# Editing an antibody Fv against a glycogen-binding domain

The starting design was an antibody Fv directed at an AMP-activated protein kinase glycogen-binding domain-containing protein from Verrucomicrobiota. All structures and changes in binding described here came from computation, not experiment.

Target: MKWNRLRRKNMKTKGEKVYTSFELKAPSAEEVMVCGDFTEWESKARRLRRLKSGLWKATLKLPRGDHQYRFKVDGMWLNDPSCSGQIDNGLGGLNSIVTVE

Starting design: VH: QVQLPESGPRLVKPSETLSLTCSVSGESISTSKASYTWIRQHPGKGLEWIGNILYDGRTAYSPSLKTRLTISIDTSKNQFYLRLNSATAADTAVYYCARRPRIEEIRRSKGGRKEVWGQGTTVTVSS VL: DIVMTQSPLSLPVTPGEPASISCRSSQSLLASGGTSLLDWYLQKPGQSPQLLIYLGSKLDSGVPDRFSGSGSGTYFTLKISRVEAEDVGVYYCMQSYQAPYTFGQGTKVEIK

Here is the predicted structure of the unmutated complex.
Amino acid sequence: MKWNRLRRKNMKTKGEKVYTSFELKAPSAEEVMVCGDFTEWESKARRLRRLKSGLWKATLKLPRGDHQYRFKVDGMWLNDPSCSGQIDNGLGGLNSIVTVE
Amino acid sequence: QVQLPESGPRLVKPSETLSLTCSVSGESISTSKASYTWIRQHPGKGLEWIGNILYDGRTAYSPSLKTRLTISIDTSKNQFYLRLNSATAADTAVYYCARRPRIEEIRRSKGGRKEVWGQGTTVTVSS
Amino acid sequence: DIVMTQSPLSLPVTPGEPASISCRSSQSLLASGGTSLLDWYLQKPGQSPQLLIYLGSKLDSGVPDRFSGSGSGTYFTLKISRVEAEDVGVYYCMQSYQAPYTFGQGTKVEIK
Repeated sequence: MKWNRLRRKNMKTKGEKVYTSFELKAPSAEEVMVCGDFTEWESKARRLRRLKSGLWKATLKLPRGDHQYRFKVDGMWLNDPSCSGQIDNGLGGLNSIVTVE
Repeated sequence: QVQLPESGPRLVKPSETLSLTCSVSGESISTSKASYTWIRQHPGKGLEWIGNILYDGRTAYSPSLKTRLTISIDTSKNQFYLRLNSATAADTAVYYCARRPRIEEIRRSKGGRKEVWGQGTTVTVSS
Repeated sequence: DIVMTQSPLSLPVTPGEPASISCRSSQSLLASGGTSLLDWYLQKPGQSPQLLIYLGSKLDSGVPDRFSGSGSGTYFTLKISRVEAEDVGVYYCMQSYQAPYTFGQGTKVEIK
């Protein structure tokens, strides 16, 4: 019993949510949102907070796996410039990809 | 594993609606979170993208077809559909449906789900 | 619309020899992050198209390693290091950078 709890503590499990940080340097922006598969896109878009440095940040708990998203900066769509992957969104544009491990 | 047979009438009269069904087996549309596509191929010609429907119902259409085109999904039947109104002879083609993989499936090197095409169905628009 | 232009349109080959097909796009297919949204398909006689290569250079699962893709931006090449009889058919490139998603005209590969 105890080793099962310790083992679960030390192992990632499928479906478990992990804190995932979204960041964008946009010092001139007035509003930054993240929209993704995890926000039902625009309908539950998450607002980022602006830090003193001009960095915008939010942390969300996401299931393990790959997630697709874009930022919305003052009403305009933007892919994450720090993201290493993009894929067609099937809607005429591209989505950024984050892997939650 | 995943299969996408197309079905529907093989002969359509001009001015009528071309209607096709893609039946998805081997996965559930609502849980796979995949995207689905219609493509056609005119006799002796190359491939033409018609449109996409995402698992959540959002669509994108070829601009040349958009005014006549509807793509829809029924998750309870595990199917998606093509409707092309006001058919003409220029719509005569082999019609394919296809499944676009999720990024997770692309990342996996061990035979995950991949892009799958149906066998195609020939539709002739003729009097 | 992004125009995809393949060369050659017809490619007679001898089994065991290499083959090369080029694809050029009318604008860059390079996404932020350094990948190009260009796929290669083979349509064997009487069959549906099948994916060979995605994102310019990545081999689809189960595709023999004699196939390779290279290029970036606007110019892409599919190579077969040693052609087999089963490789005959029409090869298409396709861009998924923006709608409408467009295919090249096809390259018919056949045994001479």

With each chain numbered sequentially, the Fv sat mainly over target residues Gln86 to Leu94. Heavy-chain CDR-H2 covered the target loop at Gly90 and Leu91, while CDR-H3 made salt bridges to target Asp88 and Asp66. Light-chain CDR-L1 met target Gln86, and CDR-L3 lay along Asp88 to Leu94.

## Trial 1: heavy-chain R58H + light-chain S32A

Heavy-chain Arg58 rested on target Trp41 and Leu91, and light-chain Ser32 made a backbone hydrogen bond to target Gln86. The variant was predicted to bind worse. No reliable pose emerged, leaving the cause open.

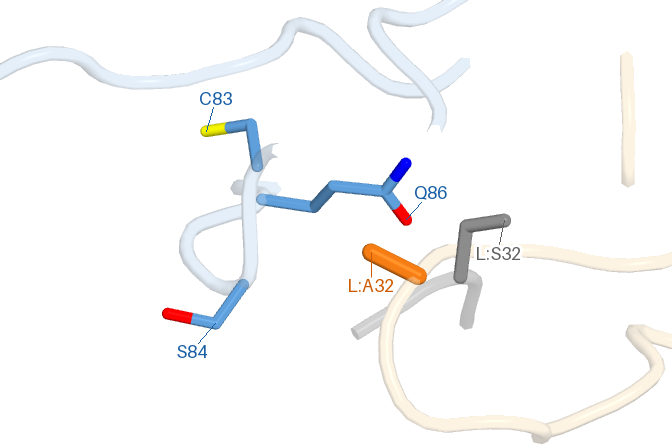
Light-chain S32A near target Cys83, Ser84 and Gln86, with the old side chain gray, the new one orange and target residues blue. Throughout, dashed lines are the polar contacts of just the one model drawn; some don't hold up in repeat predictions, and the text doesn't count them.

## Trial 2: heavy-chain L54G + Y55G + light-chain S32P

Heavy-chain Leu54 covered target Gly90 and Leu91, Tyr55 grazed target Trp41, and light-chain Ser32 held target Gln86. Predicted binding was worse, and the pose uncertain. The glycines may have removed useful packing, and proline cannot donate a backbone hydrogen bond.

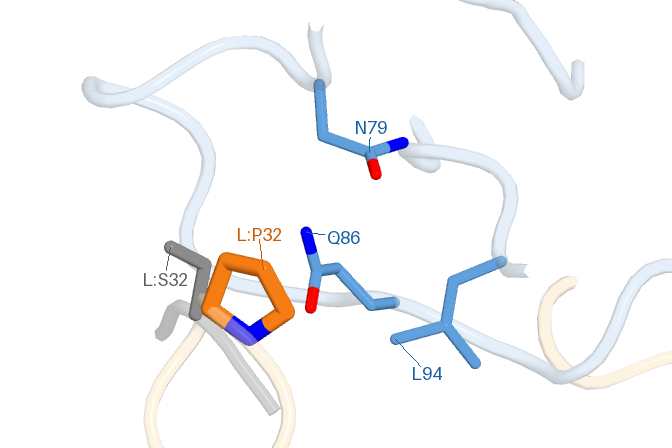
Light-chain S32P overlaid on the earlier pose, near target Asn79, Gln86 and Leu94.

## Trial 3: light-chain S96V + Y101V

Light-chain Ser96 lay against target Asp88, while Tyr101 covered target Gly90 and hydrogen-bonded to the Gly92 backbone. The variant was predicted to bind about as well, so the start remained the working design. Both valines made only faint contact, but the pose shifted and heavy-chain Ser35 bonded to the target's Gly90 backbone, perhaps compensating.

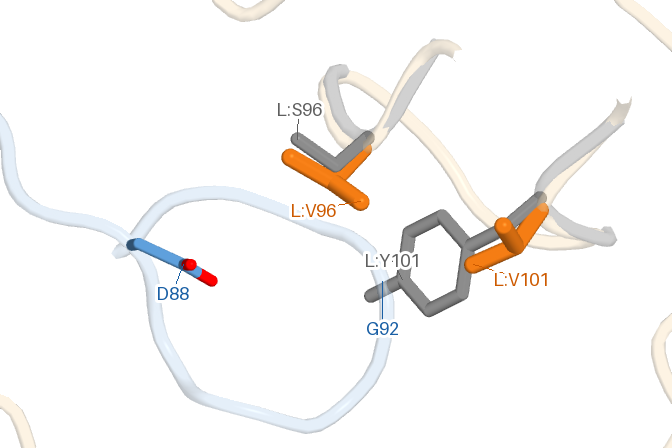
Light-chain S96V + Y101V near target Asp88 and Gly92, with the old binder overlaid on the new pose.

## Trial 4: heavy-chain A60E + I103Y

Heavy-chain Ala60 touched target Leu91, and Ile103 met target Ile97. This pair was predicted to bind worse and could not be placed reliably. Charge or extra bulk may have suited these nonpolar contacts poorly.

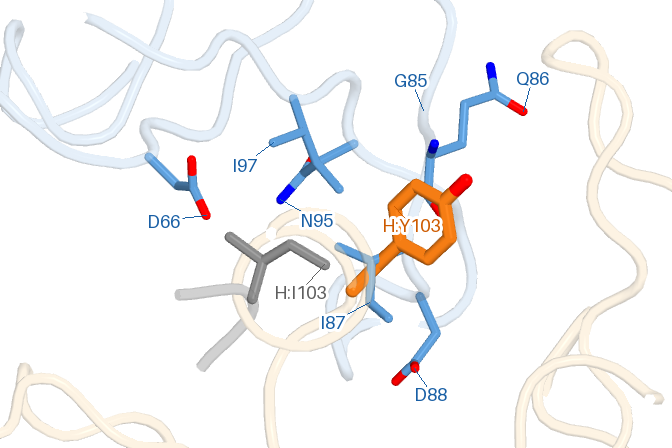
Heavy-chain I103Y overlaid on the earlier pose, near target Ile87, Asp88 and Ile97.

## Trial 5: heavy-chain R58Q + R107G + light-chain A99T

Heavy-chain Arg58 lay on target Trp41 and Leu91, Arg107 paired with target Asp66, and light-chain Ala99 brushed target Gly92. Worse binding was predicted. Without a dependable pose, no single edit could be blamed.

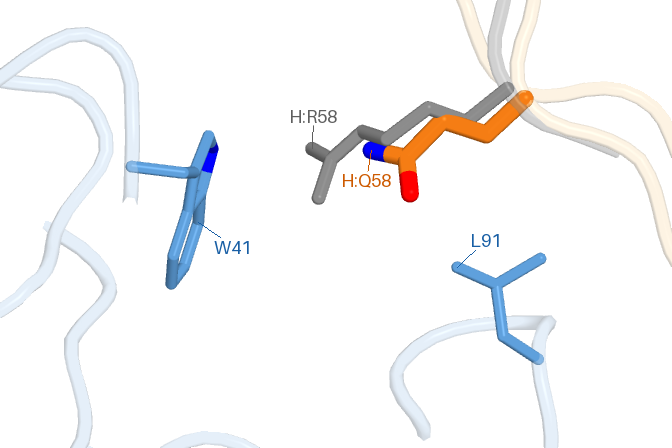
Heavy-chain R58Q beside target Trp41 and Leu91.

## Trial 6: heavy-chain R100H + light-chain S96E

Both positions faced target Asp88, heavy-chain Arg100 through a salt bridge and light-chain Ser96 through packing. The variant was predicted to bind worse. Its pose was unresolved, but losing a positive charge and adding a negative one beside an aspartate plausibly caused repulsion.

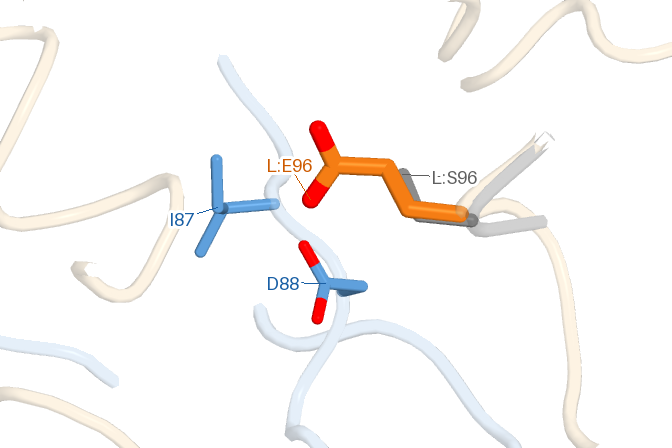
Light-chain S96E overlaid on the earlier pose, near target Ile87 and Asp88.

## Trial 7: heavy-chain E104P + light-chain S32R

Heavy-chain Glu104 skimmed target Asp66, and light-chain Ser32 contacted only target Gln86. Together the edits were predicted to bind better, and both entered the working design.

Light-chain Arg32 kept the backbone bond and reached farther, onto target Pro81 and Cys83. Heavy-chain Pro104 made little contact, but it removed an acid near target Asp66 and may have stiffened CDR-H3. Either could have outweighed heavy-chain Arg58 leaving target Trp41.

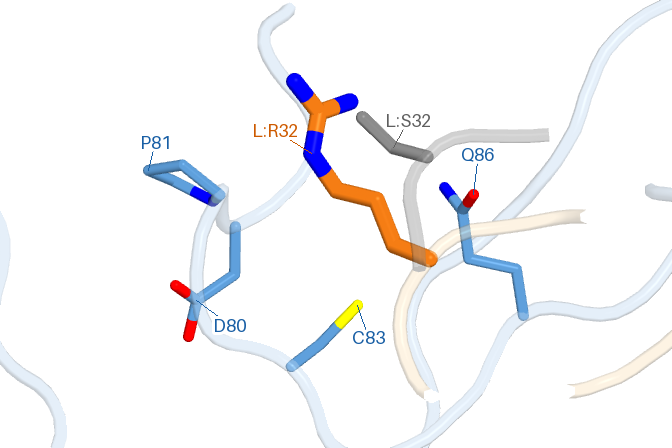
Light-chain S32R among target Asp80, Pro81, Cys83 and Gln86.

## Trial 8: heavy-chain S30K + R107S + light-chain L37I

In the working design, heavy-chain Ser30 had no lasting target contact, Arg107 now rested on target Pro63, and light-chain Leu37 met target Ile87 and Leu94. Predicted binding was better again, and all three edits were kept.

Heavy-chain Ser107 bonded to target Asp66 through both side chain and backbone, while Lys30 made no steady contact. Light-chain Ile37 moved onto target Asp88, Ser96 gained a hydrogen bond to that aspartate, and Arg32 gained one to the target's Pro81 backbone. This richer polar network probably helped.

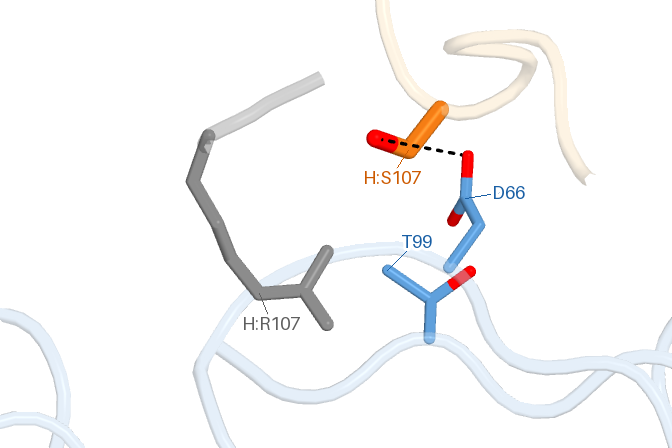
Heavy-chain R107S near target Asp66 and Thr99, with the old binder overlaid on the new pose.

## Trial 9: heavy-chain Y55T + I106L + light-chain R32E

Heavy-chain Tyr55 brushed target Trp41, and Ile106 met target Ile97 while its backbone bonded to Asp66. Light-chain Arg32 spanned target Pro81, Cys83 and Gln86. The combination was predicted to bind worse.

Heavy-chain Thr55 and Leu106 largely disengaged. Light-chain Glu32 kept the packing but lost the bond to target Pro81, probably because a carboxylate cannot donate to a backbone carbonyl.

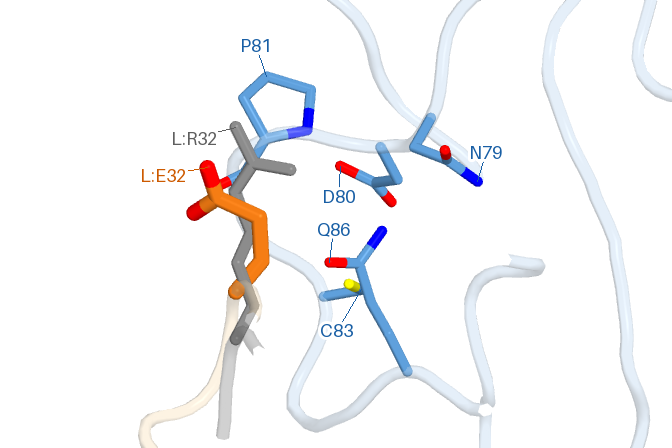
Light-chain R32E near target Asp80, Pro81, Cys83 and Gln86.

## Trial 10: heavy-chain R58V + P104L + light-chain S96V

Heavy-chain Arg58 touched target Leu91, Pro104 had settled on target Ile87, and light-chain Ser96 bonded to target Asp88. The prediction was for far worse binding.

Heavy-chain Val58 kept its contact, but Leu104 moved to target Asp66 and Ser107 lost its bonds there, suggesting a disturbed CDR-H3. Light-chain Val96 lacked the hydroxyl needed to bond to target Asp88.

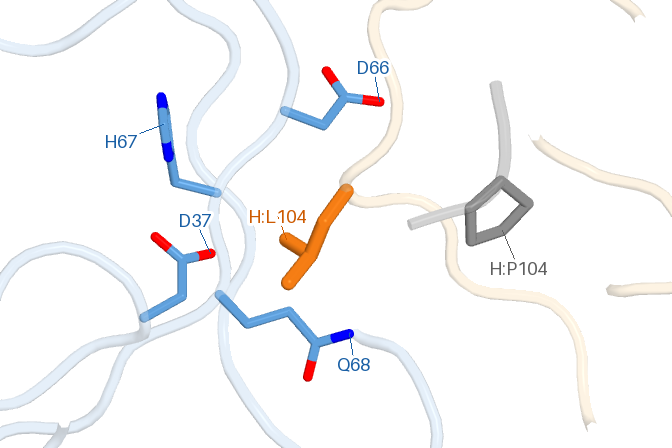
Heavy-chain P104L near target Asp37, Asp66 and Gln68, with the old binder overlaid on the new pose.

## Trial 11: heavy-chain R100K + light-chain R32F + S96N

Heavy-chain Arg100 and light-chain Ser96 both engaged target Asp88, and light-chain Arg32 bonded to the target's Pro81 backbone. This variant was predicted to bind worse.

Heavy-chain Lys100 preserved the salt bridge, and light-chain Phe32 spread onto target Asn79. However, the hydrogen bonds to target Pro81 and Asp88 vanished, and extra packing apparently did not replace them.

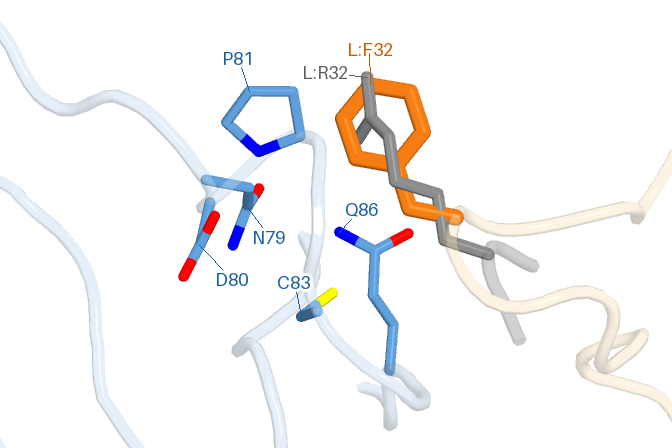
Light-chain R32F near target Asn79, Pro81, Cys83 and Gln86.

## Trial 12: heavy-chain P104E + I106L + light-chain Y101I

Heavy-chain Pro104 sat on target Ile87, and Ile106 engaged target Asp66 and Ile97. Light-chain Tyr101 covered target Gly90 and Gly92, bonding to the latter. Binding was predicted to be far worse.

Heavy-chain Glu104 came close to target Asp37, a likely repulsion. Heavy-chain Leu106 again lost its hold, and light-chain Ile101 found no stable contact.

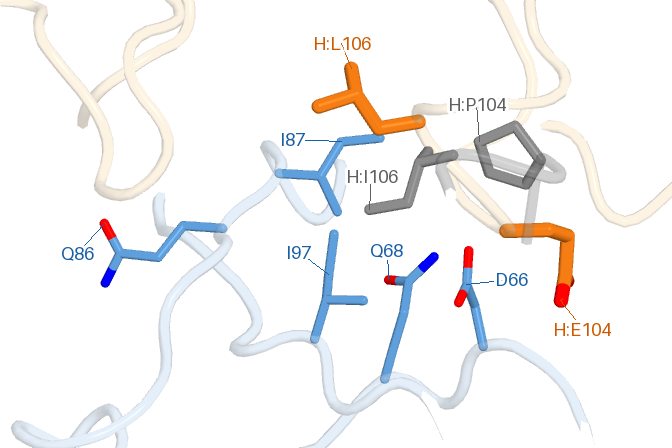
Heavy-chain P104E + I106L near target Asp66, Ile87 and Ile97.

## Trial 13: heavy-chain P104L + light-chain R32Q + Y101F

Heavy-chain Pro104 met target Ile87, while light-chain Arg32 and Tyr101 bonded to the target backbone at Pro81 and Gly92, respectively. These edits were predicted to bind far worse.

Light-chain Gln32 bonded to target Asp80 and Pro81 but left Cys83, and Phe101 kept its packing without the hydrogen bond. Heavy-chain Leu104 added contact with target Ile97, yet Ser107 again let go of target Asp66. That repetition suggested proline had been shaping the loop.

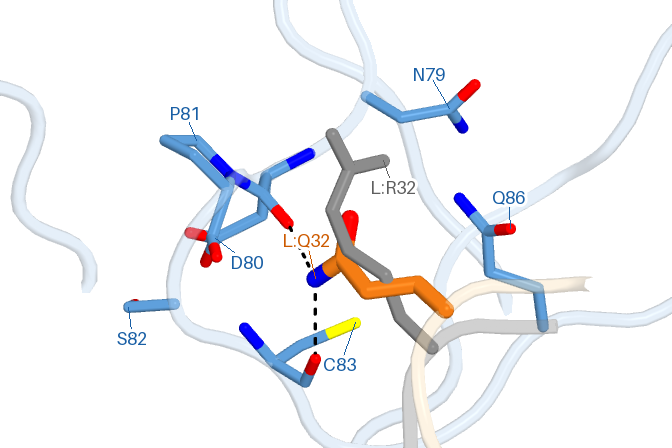
Light-chain R32Q near target Asp80, Pro81, Cys83 and Gln86.

## Trial 14: heavy-chain Y55L + light-chain S96L + Y97T

Heavy-chain Tyr55 grazed target Trp41, light-chain Ser96 bonded to target Asp88, and Tyr97 lay against target Leu94. Worse binding was predicted for the set.

Heavy-chain Leu55 lost contact, light-chain Leu96 could only pack, and Thr97 scarcely reached target Leu94. Losing both a hydrogen bond and an aromatic surface probably contributed.

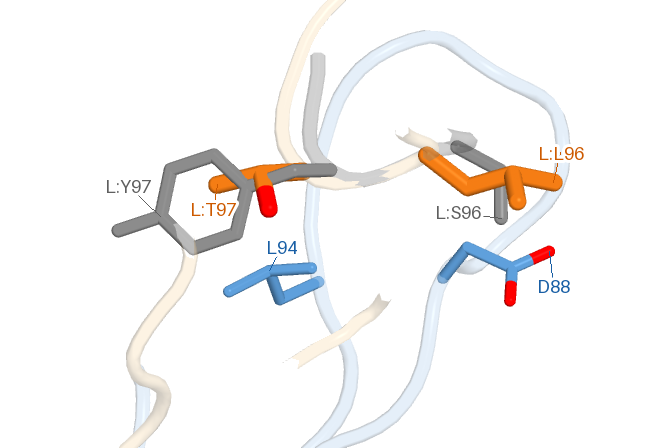
Light-chain S96L + Y97T beside target Asp88 and Leu94.

## Trial 15: light-chain I37Y + Y101M

Light-chain Ile37 touched target Asp88, and Tyr101 held the target's Gly90 and Gly92. The pair was predicted to bind far worse.

The pose shifted, leaving light-chain Tyr37 on target Leu94 and Met101 on Gly92. Heavy-chain Ser35 gained a bond to target Gly90, but Arg100 lost its salt bridge and Ser107 its backbone bond, losses that apparently dominated.

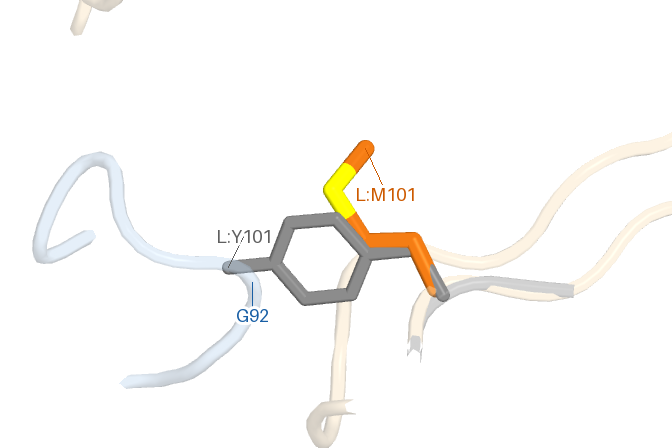
Light-chain Y101M near target Gly92, with the old binder overlaid on the new pose.

## Trial 16: heavy-chain E105V + light-chain Y97F + Y101I

Heavy-chain Glu105 sat near the like-charged target Asp66. Light-chain Tyr97 met target Leu94, and Tyr101 still held target Gly90 and Gly92. The variant was predicted to bind better and became the working design.

Light-chain Phe97 stayed on target Leu94, and Ile101 touched Gly92. The pose shifted with the same side effects as in trial 15, including the lost salt bridge. Here, though, heavy-chain Val105 paired backbone to backbone with target Gln86 and nestled against Gln86 and Leu94. Trading repulsion for strand-like pairing probably mattered, although no variant isolated it.

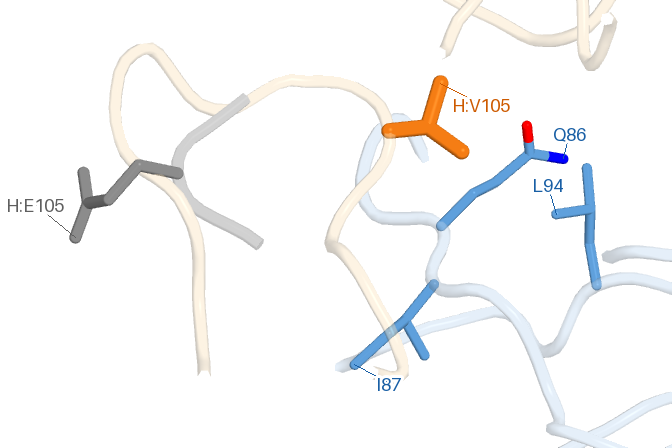
Heavy-chain E105V near target Gln86, Ile87 and Leu94, with the old binder overlaid on the new pose.

## The final design

The best design combined heavy-chain S30K + E104P + E105V + R107S with light-chain S32R + L37I + Y97F + Y101I. It was predicted to bind far better than the start, with moderate confidence in the modelled interface.

Final design: VH: QVQLPESGPRLVKPSETLSLTCSVSGESIKTSKASYTWIRQHPGKGLEWIGNILYDGRTAYSPSLKTRLTISIDTSKNQFYLRLNSATAADTAVYYCARRPRIPVISRSKGGRKEVWGQGTTVTVSS VL: DIVMTQSPLSLPVTPGEPASISCRSSQSLLARGGTSILDWYLQKPGQSPQLLIYLGSKLDSGVPDRFSGSGSGTYFTLKISRVEAEDVGVYYCMQSFQAPITFGQGTKVEIK

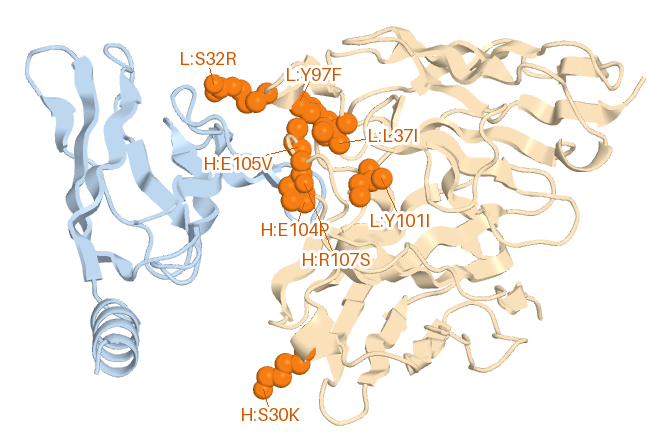
The final complex, with the target pale blue, the binder pale orange and the changed side chains as orange spheres.

## What this target wants from a binder

The predictions favored hydrogen bonds to the target's backbone, supported by compact nonpolar packing. Heavy-chain Ile103 and Val105 paired with the target strand at Asp88 and Gln86, with Pro104 resting on Ile87 between them. Heavy-chain Arg102 bonded to target Gln68, Asp88 and Asn89.

The target's glycine-rich loop took small polar partners, heavy-chain Ser35 and Asn52, at Gly90, and the backbones of light-chain Ala99 and Ser96 at Gly92 and Gly93. Its leucines suited nonpolar cover: heavy-chain Leu54 and Ala60 on Leu91, and heavy-chain Val105 with light-chain Ile37 and Phe97 on Leu94. Light-chain position 32 fared best with arginine, a long donor that reached the target's Pro81 and Cys83 backbone.

The predictions disfavored acids near target Asp37, Asp66 and Asp88, and variants replacing heavy-chain Pro104 or Ile106. Enlarging light-chain Ser96 never accompanied a gain. Since edits came in groups, these preferences depended on context: light-chain Y101I appeared in both a large predicted loss and the best design.